Client: What stands out on this target is a tryptophan on one of its helices. The target is ribosome-binding factor A from an Acidobacteriota bacterium, and the binder is a nanobody. Both chains are numbered sequentially as shown, not by an antibody scheme.

Target sequence: MQPSRRPQRIALQIQHEVSVMISRDMKDRRVGFVTVTGVQMSPDLRHARIFVSLMGSEEEKKESMDTLTHAAGWIRRELGQRIRMKFVPEIAFLTDTSQDYGRHIDELIDKIHGNTDE
Starting nanobody, the first template: QVQLVESGGGSVQAGGSLRLSCAASGKTDSIFAMGWFRQAPGKEREGVAALRTYSGRTYYADSVKGRFTVSLDNAKNTVYLQMNSLKPEDTALYYCAAGMSFGGRLLEPEDYKYWGQGTQVTVSA

Predicted starting complex, target first:
């Protein structure tokens, strides 16, 4: 059997539940300023990296990230109540940023020119 | 889940001061933003002042900047609005609000899930 699939299932459950927690403030309201885009579990299942996409000015993005980081303990406790887990991981919030954007641009250049080493 | 109770409203002459209080009870560890709103008769409810509970960062409507100060006493789970240099235009029912806003503008009603019943402020000329 394939017990190695448990980290992927846990990551998807965390993504779902954190997304629900964040969106509760947006009932009957605007598009959210914070979107969960993915979750990466550590191999030992003790840590979860929660990737988010942020909207707004740079100052607003910083404030959103600071608020999420401050709330991490509360979010972790809520996860423990919502998801049956052997061990509730520590969580950290990160943005999905410039590295992927830069790679995307490089990939487009490669597709246009074929085999370039730029 | 979260209950909010305002107090401190009343009548004052223009130029006077009042301090509003809002005590939060219940599952207050889920509150990351608190704010004050007001509604005068025949007008829309408008944001007055707000803060983020963790950082203490504050936001004010232009009409009250320099006159009003919002603050938080974490030990008492109580937010205050110190209102100085009051004008007749400040006459309104003042509401306390609390929510889990992780981003965006804190002076919009949509930022908040929990609301108090309001406390009346009347400023006579």
């Amino acid at each position: 059997m394939q017990p190695s699939r448990r980290p992927q299932r846990i990551a998807l459950q965390i993504q779902h539940e954190v997304s629900v927690m964040i969106s509760r403030d947006m009932k009957d309201r605007r598009v959210g300023f914070v979107t969960v885009t993915g979750v990466q579990m550590s191999p030992d299942l003790r840590h979860a990296r929660i990737f988010v996409s942020l909207m707004g000015s740079e100052e607003e993005k910083k404030e959103s990230m600071d608020t999420l980081t401050h709330a991490a303990g509360w979010i972790r406790r809520e996860l423990g109540q919502r998801i049956r887990m052997k061990f509730v991981p520590e969580i950290a919030f990160l943005t999905d940023t410039s590295q992927d954007y830069g790679r995307h641009i490089d990939e487009l250049i490669d597709k246009i020119h074929g085999n370039t080493d730029e | 889940q979260v209950q909010l109770v305002e107090s401190g409203g009343g009548s004052v002459q223009a130029g006077g001061s009042l301090r509003l209080s809002c005590a939060a009870s219940g599952k207050t560890d889920s509150i990351f933003a608190m704010g004050w709103f007001r509604q005068a008769p025949g007008k829309e409810r408008e944001g007055v002042a707000a803060l983020r509970t963790y950082s203490g960062r504050t936001y004010y409507a232009d009409s009250v900047k320099g006159r009003f100060t919002v603050s938080l006493d974490n030990a008492k789970n109580t937010v205050y609005l110190q209102m100085n240099s009051l004008k007749p235009e400040d006459t309104a029912l003042y509401y306390c609000a609390a929510g889990m806003s992780f981003g965006g503008r804190l002076l919009e009603p949509e930022d908040y899930k929990y609301w108090g019943q309001g406390t009346q402020v009347t400023v006579s000329a």

Client: How does the nanobody meet that tryptophan, and what lies around it?

Consultant: The tryptophan is W74. Every effect on binding discussed here rests on a computed interface score, and the structures are modelled too; none of it is measured. In the model, the nanobody's first loop covers W74 with D29, S30 and F32, and M100 from the third loop joins them. D29 also forms a salt bridge with the target's R77, and F32 reaches H70 and A71. Further along is an acidic helix stretch, where the second loop's R52 pairs with E63 and R57 with E59 and E63. Y54 lies against D66, T67 and H70. From the third loop, F102 fills a greasy spot formed by I22, T67, L68 and A71, while E108 and E110 face the target's R30.

Client: The first round combines three substitutions: Y to L at position 54, F to L at position 102 and G to N at position 104. How does it do?

Consultant: It is predicted to bind worse than the template, which stays as it was. Y54 and F102 both make broad contacts in the template, while G104 only grazes F33. The model can't place the variant reliably, so its new contacts are unknown. One likely factor is that both leucines give up an aromatic ring, but the round doesn't separate the three changes.

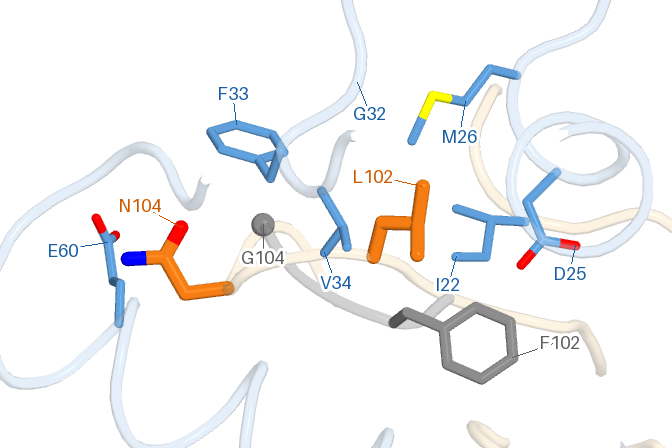
F to L at position 102 and G to N at position 104, near the target's I22, F33 and V34, with the old side chains in gray, the new ones in orange and the target's residues in blue. These views use one predicted model apiece and draw its polar contacts as dashes; a bond that most other predictions lack is treated as absent in the text.

Client: Next is a single substitution in the first loop, F to I at position 32.

Consultant: Its predicted binding is weaker, and the template is kept. F32 rests on H70, A71 and W74, and no trustworthy placement emerges for I32. Isoleucine is still greasy but has no ring, so the lost aromatic contact with H70 and W74 probably matters. As the only change, it carries the whole effect.

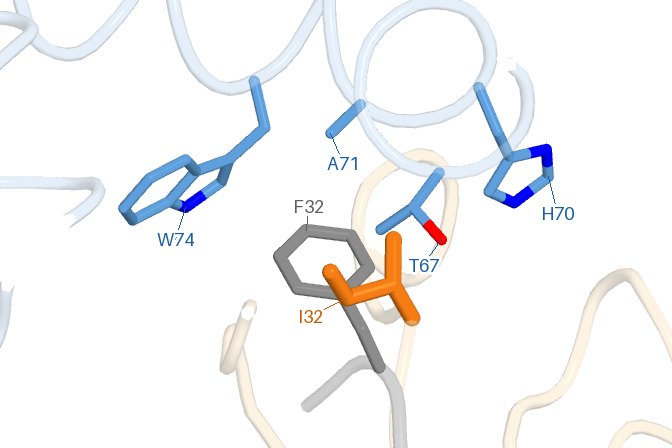
F to I at position 32, beside the target's H70, A71 and W74.

Client: Now D to S at position 29, together with G to A at 103 and G to E at 104.

Consultant: This trio underperforms the template in silico, so nothing is carried forward. D29 touches W74 and pairs with R77; the two glycines make only light contact, G103 with F33 and S64 and G104 with F33. The variant's own contacts can't be read with confidence. Serine has no charge to offer R77, which may contribute, though the glycine changes could be just as much to blame.

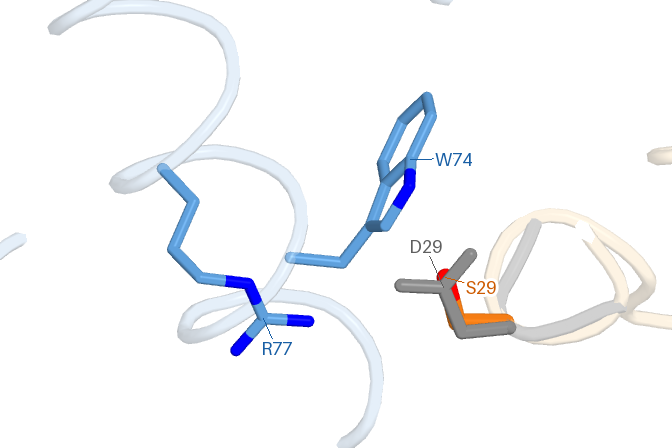
D to S at position 29, facing the target's W74 and R77.

Client: What about R to W at position 52, S to Y at 101 and E to R at 108?

Consultant: The combination is inferior by the score, and the template stands. R52 forms a salt bridge with E63, S101 makes slight contact with T67, and E108 lies against R30. The modelled variant has no dependable position on the target. Charge offers a plausible reason: W52 can't pair with E63, and R108 would bring a positive charge towards the positive R30. Which change weighs most is open.

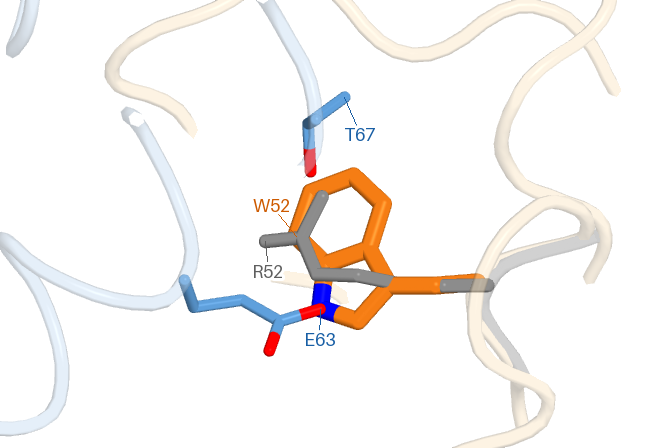
R to W at position 52, near the target's E63 and T67.

Client: Then D to V at position 29, on its own.

Consultant: It is expected to reduce affinity, and the template remains in place. Here the change at 29 is isolated. D29 has its salt bridge with R77 and its contact with W74; V29 can't be placed convincingly. Valine might still suit the tryptophan, but it is uncharged, so the loss of the partner for R77 is the likelier problem.

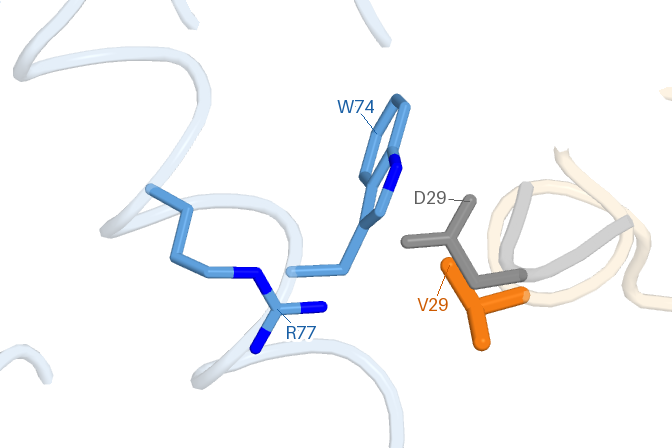
D to V at position 29, facing the target's W74 and R77.

Client: The next round has F to Q at position 32, G to T at 103 and E to D at 110.

Consultant: Predicted binding is weaker again, with no change of template. F32 covers H70, A71 and W74, G103 lightly meets F33 and S64, and E110 pairs with R30. Where the new side chains settle is uncertain. D110 keeps the negative charge, so a likelier weakness is Q32, which puts a polar, ringless chain where an aromatic one sat. T103 can't be ruled out, however.

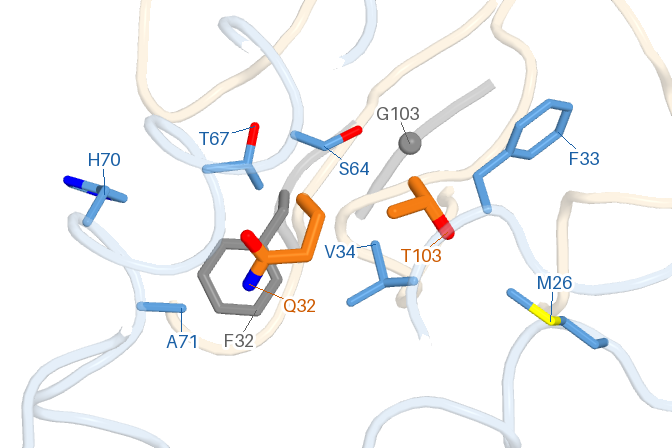
F to Q at position 32 and G to T at position 103, near the target's F33, S64, H70 and A71.

Client: How about D to S at position 29, F to I at 32 and R to K at 57?

Consultant: By the score this is inferior to the template, which is retained. D29 serves R77 and W74, F32 serves H70, A71 and W74, and R57 pairs with E59 and E63. The variant's contacts are again unresolved. K57 keeps a positive charge, whereas S29 loses a charge and I32 loses a ring. I32 alone is already predicted to be harmful, so it may account for much of this, but the shares can't be divided.

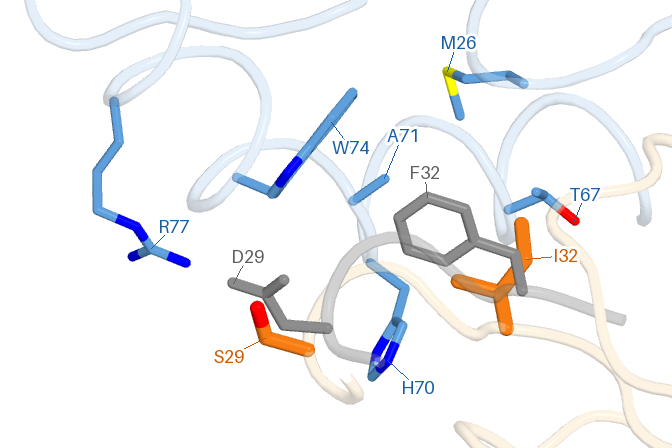
D to S at position 29 and F to I at position 32, around the target's H70, W74 and R77.

Client: And D to E at position 29, R to K at 52 and Y to L at 54?

Consultant: The template outperforms this variant in silico and is kept. D29 pairs with R77, R52 with E63, and Y54 touches D66, T67 and H70. The model doesn't settle on a binding position for the new version. Both charge signs are preserved at 29 and 52, so the lost ring at 54 is a reasonable suspect. Even so, a like-charged swap isn't shown to be harmless.

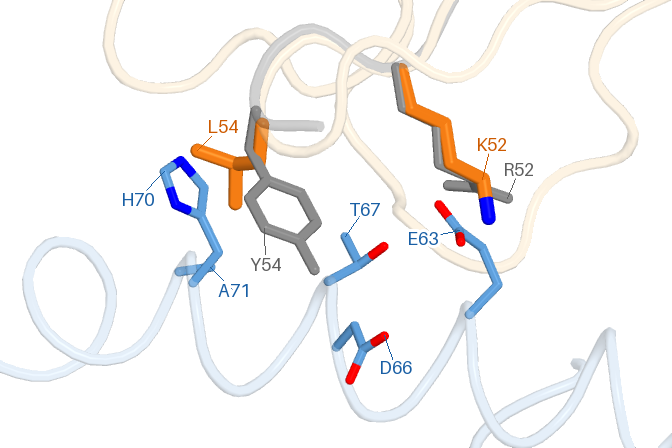
R to K at position 52 and Y to L at position 54, near the target's E63, D66, T67 and H70.

Client: Next come Y to K at position 54, F to Y at 102 and E to Y at 110.

Consultant: This one is predicted to bind worse, leaving the template unchanged. Y54 lies on D66, T67 and H70; F102 sits among I22, T67, L68 and A71, and its backbone hydrogen-bonds to S64; E110 pairs with R30. None of the replacements has a reliable modelled contact. Y110 is neutral and can't answer the charge on R30, which may be part of the cause, but the three effects remain tangled.

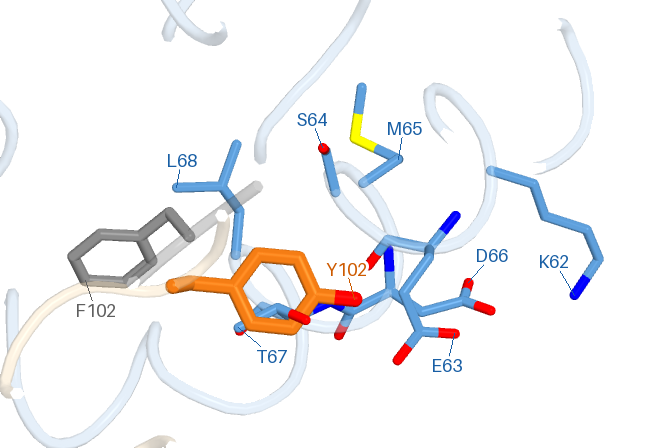
F to Y at position 102, among the target's S64, T67 and L68.

Client: Consider S to D at position 30, R to I at 57 and S to P at 101.

Consultant: Here the predicted binding is far stronger, and the variant becomes the new template. D30 still lies against W74, and P101 still only brushes T67. I57 has no steady contact, so the salt bridges from R57 to E59 and E63 are gone. Elsewhere, Y59 gains a hydrogen bond to E63, M100 reaches T67, and F102 reaches V34, while F32 leaves W74 but keeps H70 and A71. The contacts don't show which substitution drives the gain, only that this combination can do without R57's charge.

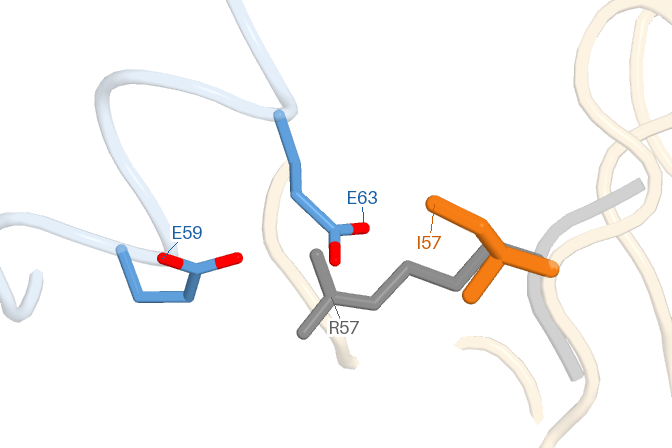
R to I at position 57, near the target's E59 and E63.

Client: On that new template, what does Y to W at position 54 do?

Consultant: It scores about level with the template, which isn't replaced. Y54 touches D66, T67 and H70 and hydrogen-bonds to T67, both to its backbone and to the residue itself. W54 keeps all three neighbours but swaps those bonds for one to H70. F32 also regains W74, and R52 lies more closely on E63. Tryptophan is aromatic and can hydrogen-bond too, which probably explains the near balance.

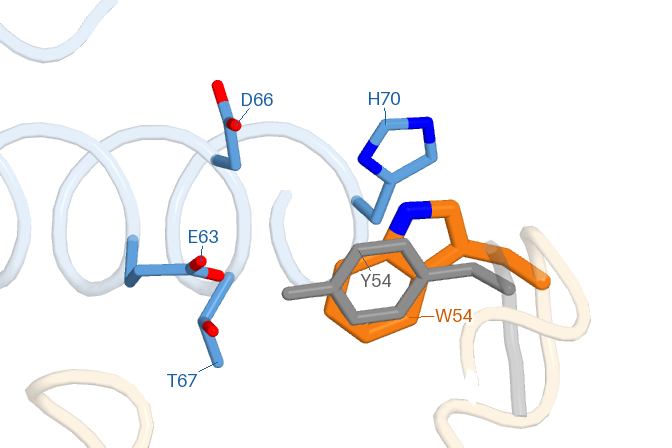
Y to W at position 54, beside the target's D66, T67 and H70.

Client: Now G to D at position 103, alone.

Consultant: Predicted affinity falls sharply, and the template holds. G103 gives a backbone hydrogen bond to S64; for D103 no credible placement is found. Glycine has no side chain, so a likely reason is that the added bulk doesn't fit this close contact.

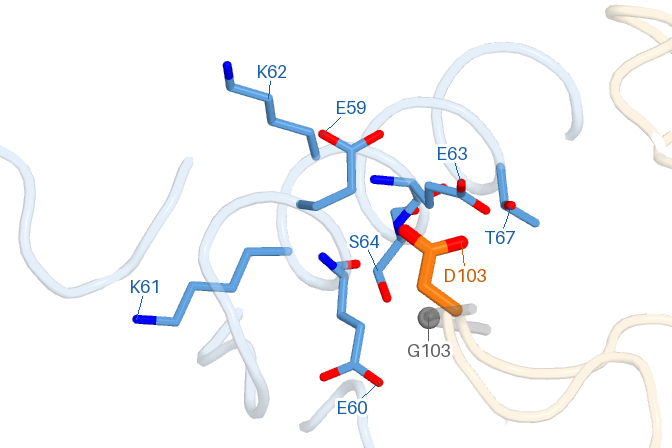
G to D at position 103, near the target's E60, E63 and S64.

Client: What happens with D to I at position 29, F to Q at 32 and Y to I at 54?

Consultant: It is far inferior by the score, so the template carries on. In the template D29 pairs with R77 and touches W74, F32 covers H70 and A71, and Y54 has its contacts and hydrogen bonds around T67. The variant's interface can't be defined. Between them the substitutions remove one charge and two aromatic rings, a plausible reason for so large a drop, though not one that can be split by position.

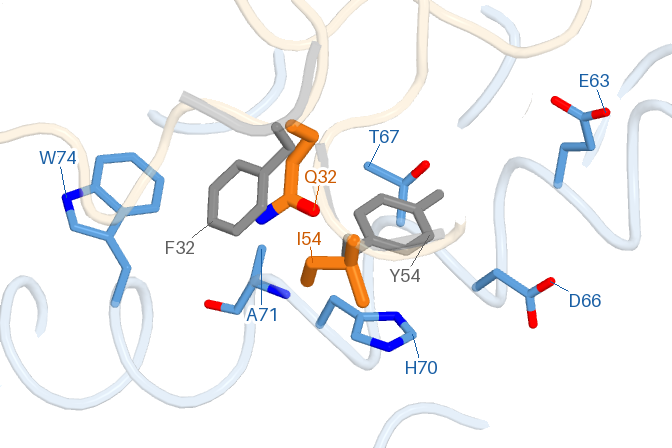
F to Q at position 32 and Y to I at position 54, near the target's T67, H70, A71 and W74.

Client: Then G to N at position 103.

Consultant: This is expected to reduce affinity greatly, and the template is unchanged. The starting point is again G103's backbone hydrogen bond to S64, and N103 has no trustworthy modelled position. Asparagine is neutral, so negative charge alone can't explain the trouble at 103. The presence of any sizeable side chain is the simpler inference.

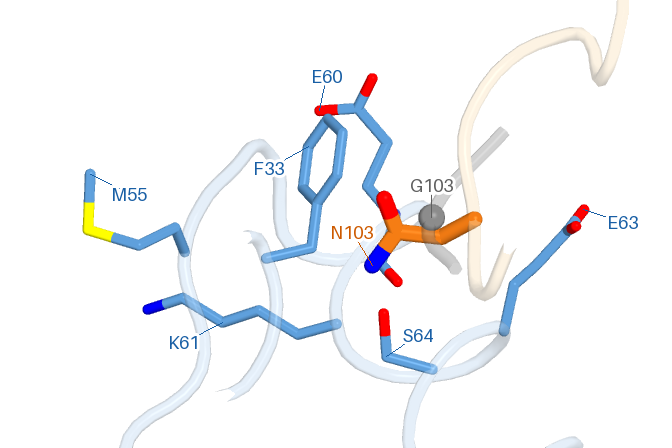
G to N at position 103, near the target's F33, E60 and S64.

Client: The next set is R to H at position 52, M to D at 100 and G to S at 104.

Consultant: Far weaker binding is predicted, and the template stays. R52 pairs with E63 and hydrogen-bonds to T67, M100 rests on T67 and W74, and G104 passes close to E60 and E63. The new contacts are too uncertain to read. D100 would set a charge where a greasy side chain meets W74, a plausible weakness, but no single change can be held responsible.

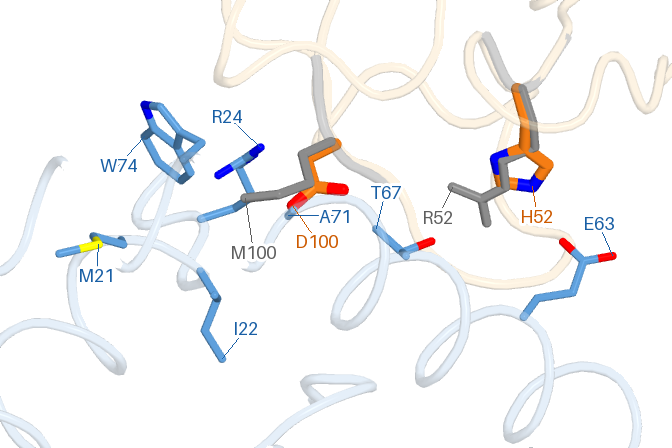
R to H at position 52 and M to D at position 100, near the target's E63, T67 and W74.

Client: And R to G at position 52, Y to F at 59 and F to L at 102?

Consultant: The variant greatly underperforms in silico, and the template is kept. This time the contacts can be read, in a shifted pose. G52 merely skims E63, without R52's salt bridge or its hydrogen bond to T67. F59 touches E60 and E63 but loses Y59's hydrogen bond. L102 keeps most of its greasy neighbours, gives up F33, and gains M26, including a backbone-to-backbone hydrogen bond. Y54 loses D66 and its hydrogen bonds to T67. The new contacts of F32 with T67, S55 with D66 and I57 with K62 don't make up for this. Lost polar links are the likely cause, shared among the changes.

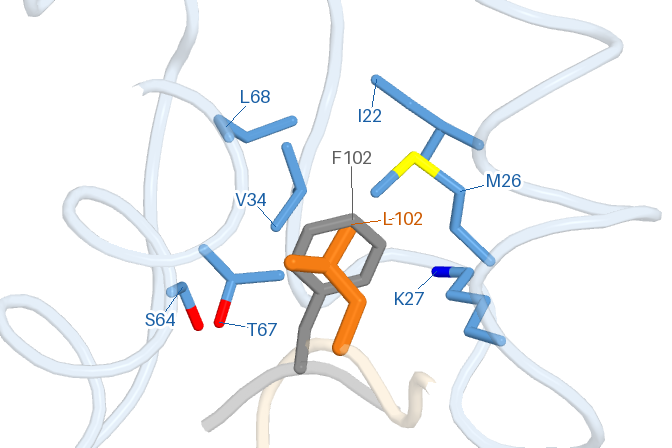
F to L at position 102, among the target's I22, M26, V34 and L68.

Client: What about Y to P at position 54?

Consultant: It is predicted to bind worse, so the template remains. Y54's contacts with D66 and T67 and its hydrogen bonds disappear, leaving P54 only H70. M100 trades T67 for M26, F102 adds M26, and the backbone of P101 hydrogen-bonds to T67, yet the score still falls. Proline has neither a ring like tyrosine's nor a hydroxyl, which fits the loss.

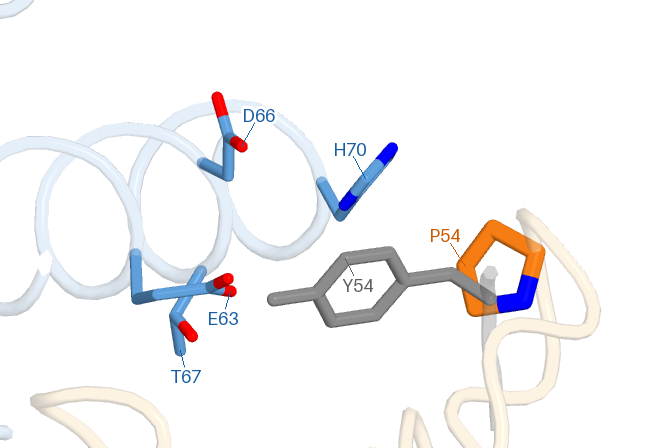
Y to P at position 54, beside the target's D66, T67 and H70.

Client: Now G to T at position 104, by itself.

Consultant: It is predicted to bind better, and it becomes the template. G104 only skirts E60 and E63, whereas T104 rests on E59 and E60 and hydrogen-bonds to E60. Y59 loses its hydrogen bond to E63 in exchange. A small, neutral side chain that can hydrogen-bond probably suits this acidic stretch.

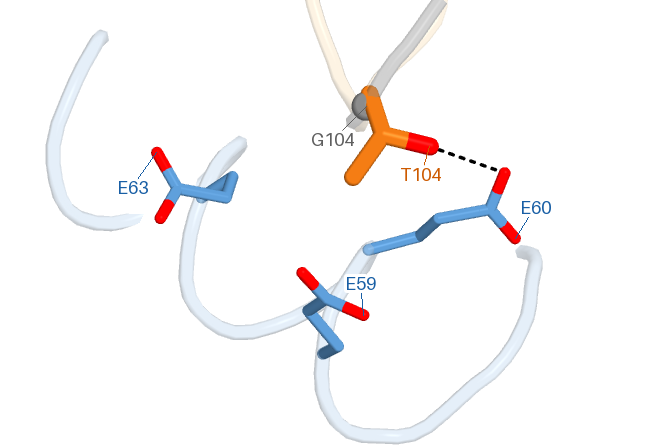
G to T at position 104, near the target's E59, E60 and E63.

Client: Which design stands as the best overall, and how does it differ from the start?

Consultant: The best is this last template, with D30, I57, P101 and T104. It is predicted to bind far better than the starting nanobody.

Best design: QVQLVESGGGSVQAGGSLRLSCAASGKTDDIFAMGWFRQAPGKEREGVAALRTYSGITYYADSVKGRFTVSLDNAKNTVYLQMNSLKPEDTALYYCAAGMPFGTRLLEPEDYKYWGQGTQVTVSA

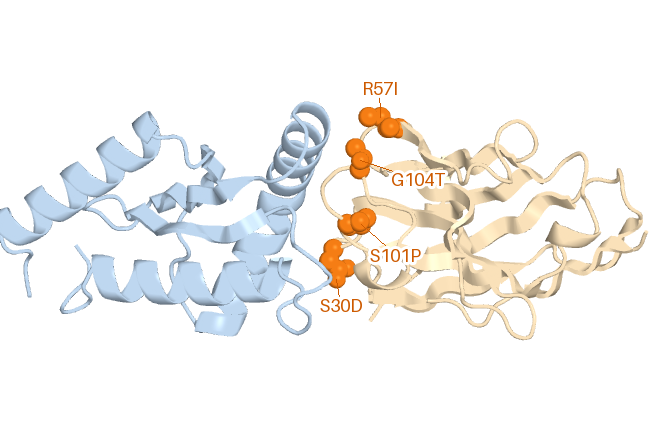
The whole modelled complex, target in pale blue and nanobody in pale orange, with the side chains that differ from the start as orange spheres.

Client: So what does this target want from a binder?

Consultant: The predictions favor an aromatic side chain at 32, against H70 and A71: isoleucine alone costs predicted affinity there. They also favor an aromatic at 54, where tyrosine and tryptophan score alike and proline scores worse. Position 29 wants an acid for R77, since valine alone is worse; glutamate appears only in a losing combination, so aspartate is the safer choice.

At 103, keep glycine. Aspartate and asparagine are each predicted to be far worse, and alanine and threonine appear only in losing mixtures. At 104, threonine is favored beside E59 and E60. Asparagine, glutamate and serine all sit in losing combinations, so their own effects are unknown.

The evidence is softer elsewhere, because the changes came in groups. Arginine at 52, facing E63, phenylalanine at 102 in its greasy spot, methionine at 100 by W74, and an acid at 110 facing R30 all look worth keeping, but none has been tested alone. The gain from D30, I57 and P101 belongs to the set, though it does suggest that a positive charge at 57 is dispensable.

What to avoid, on these predictions, is losing the ring at 32 or 54, removing the charge at 29, or adding a side chain at 103.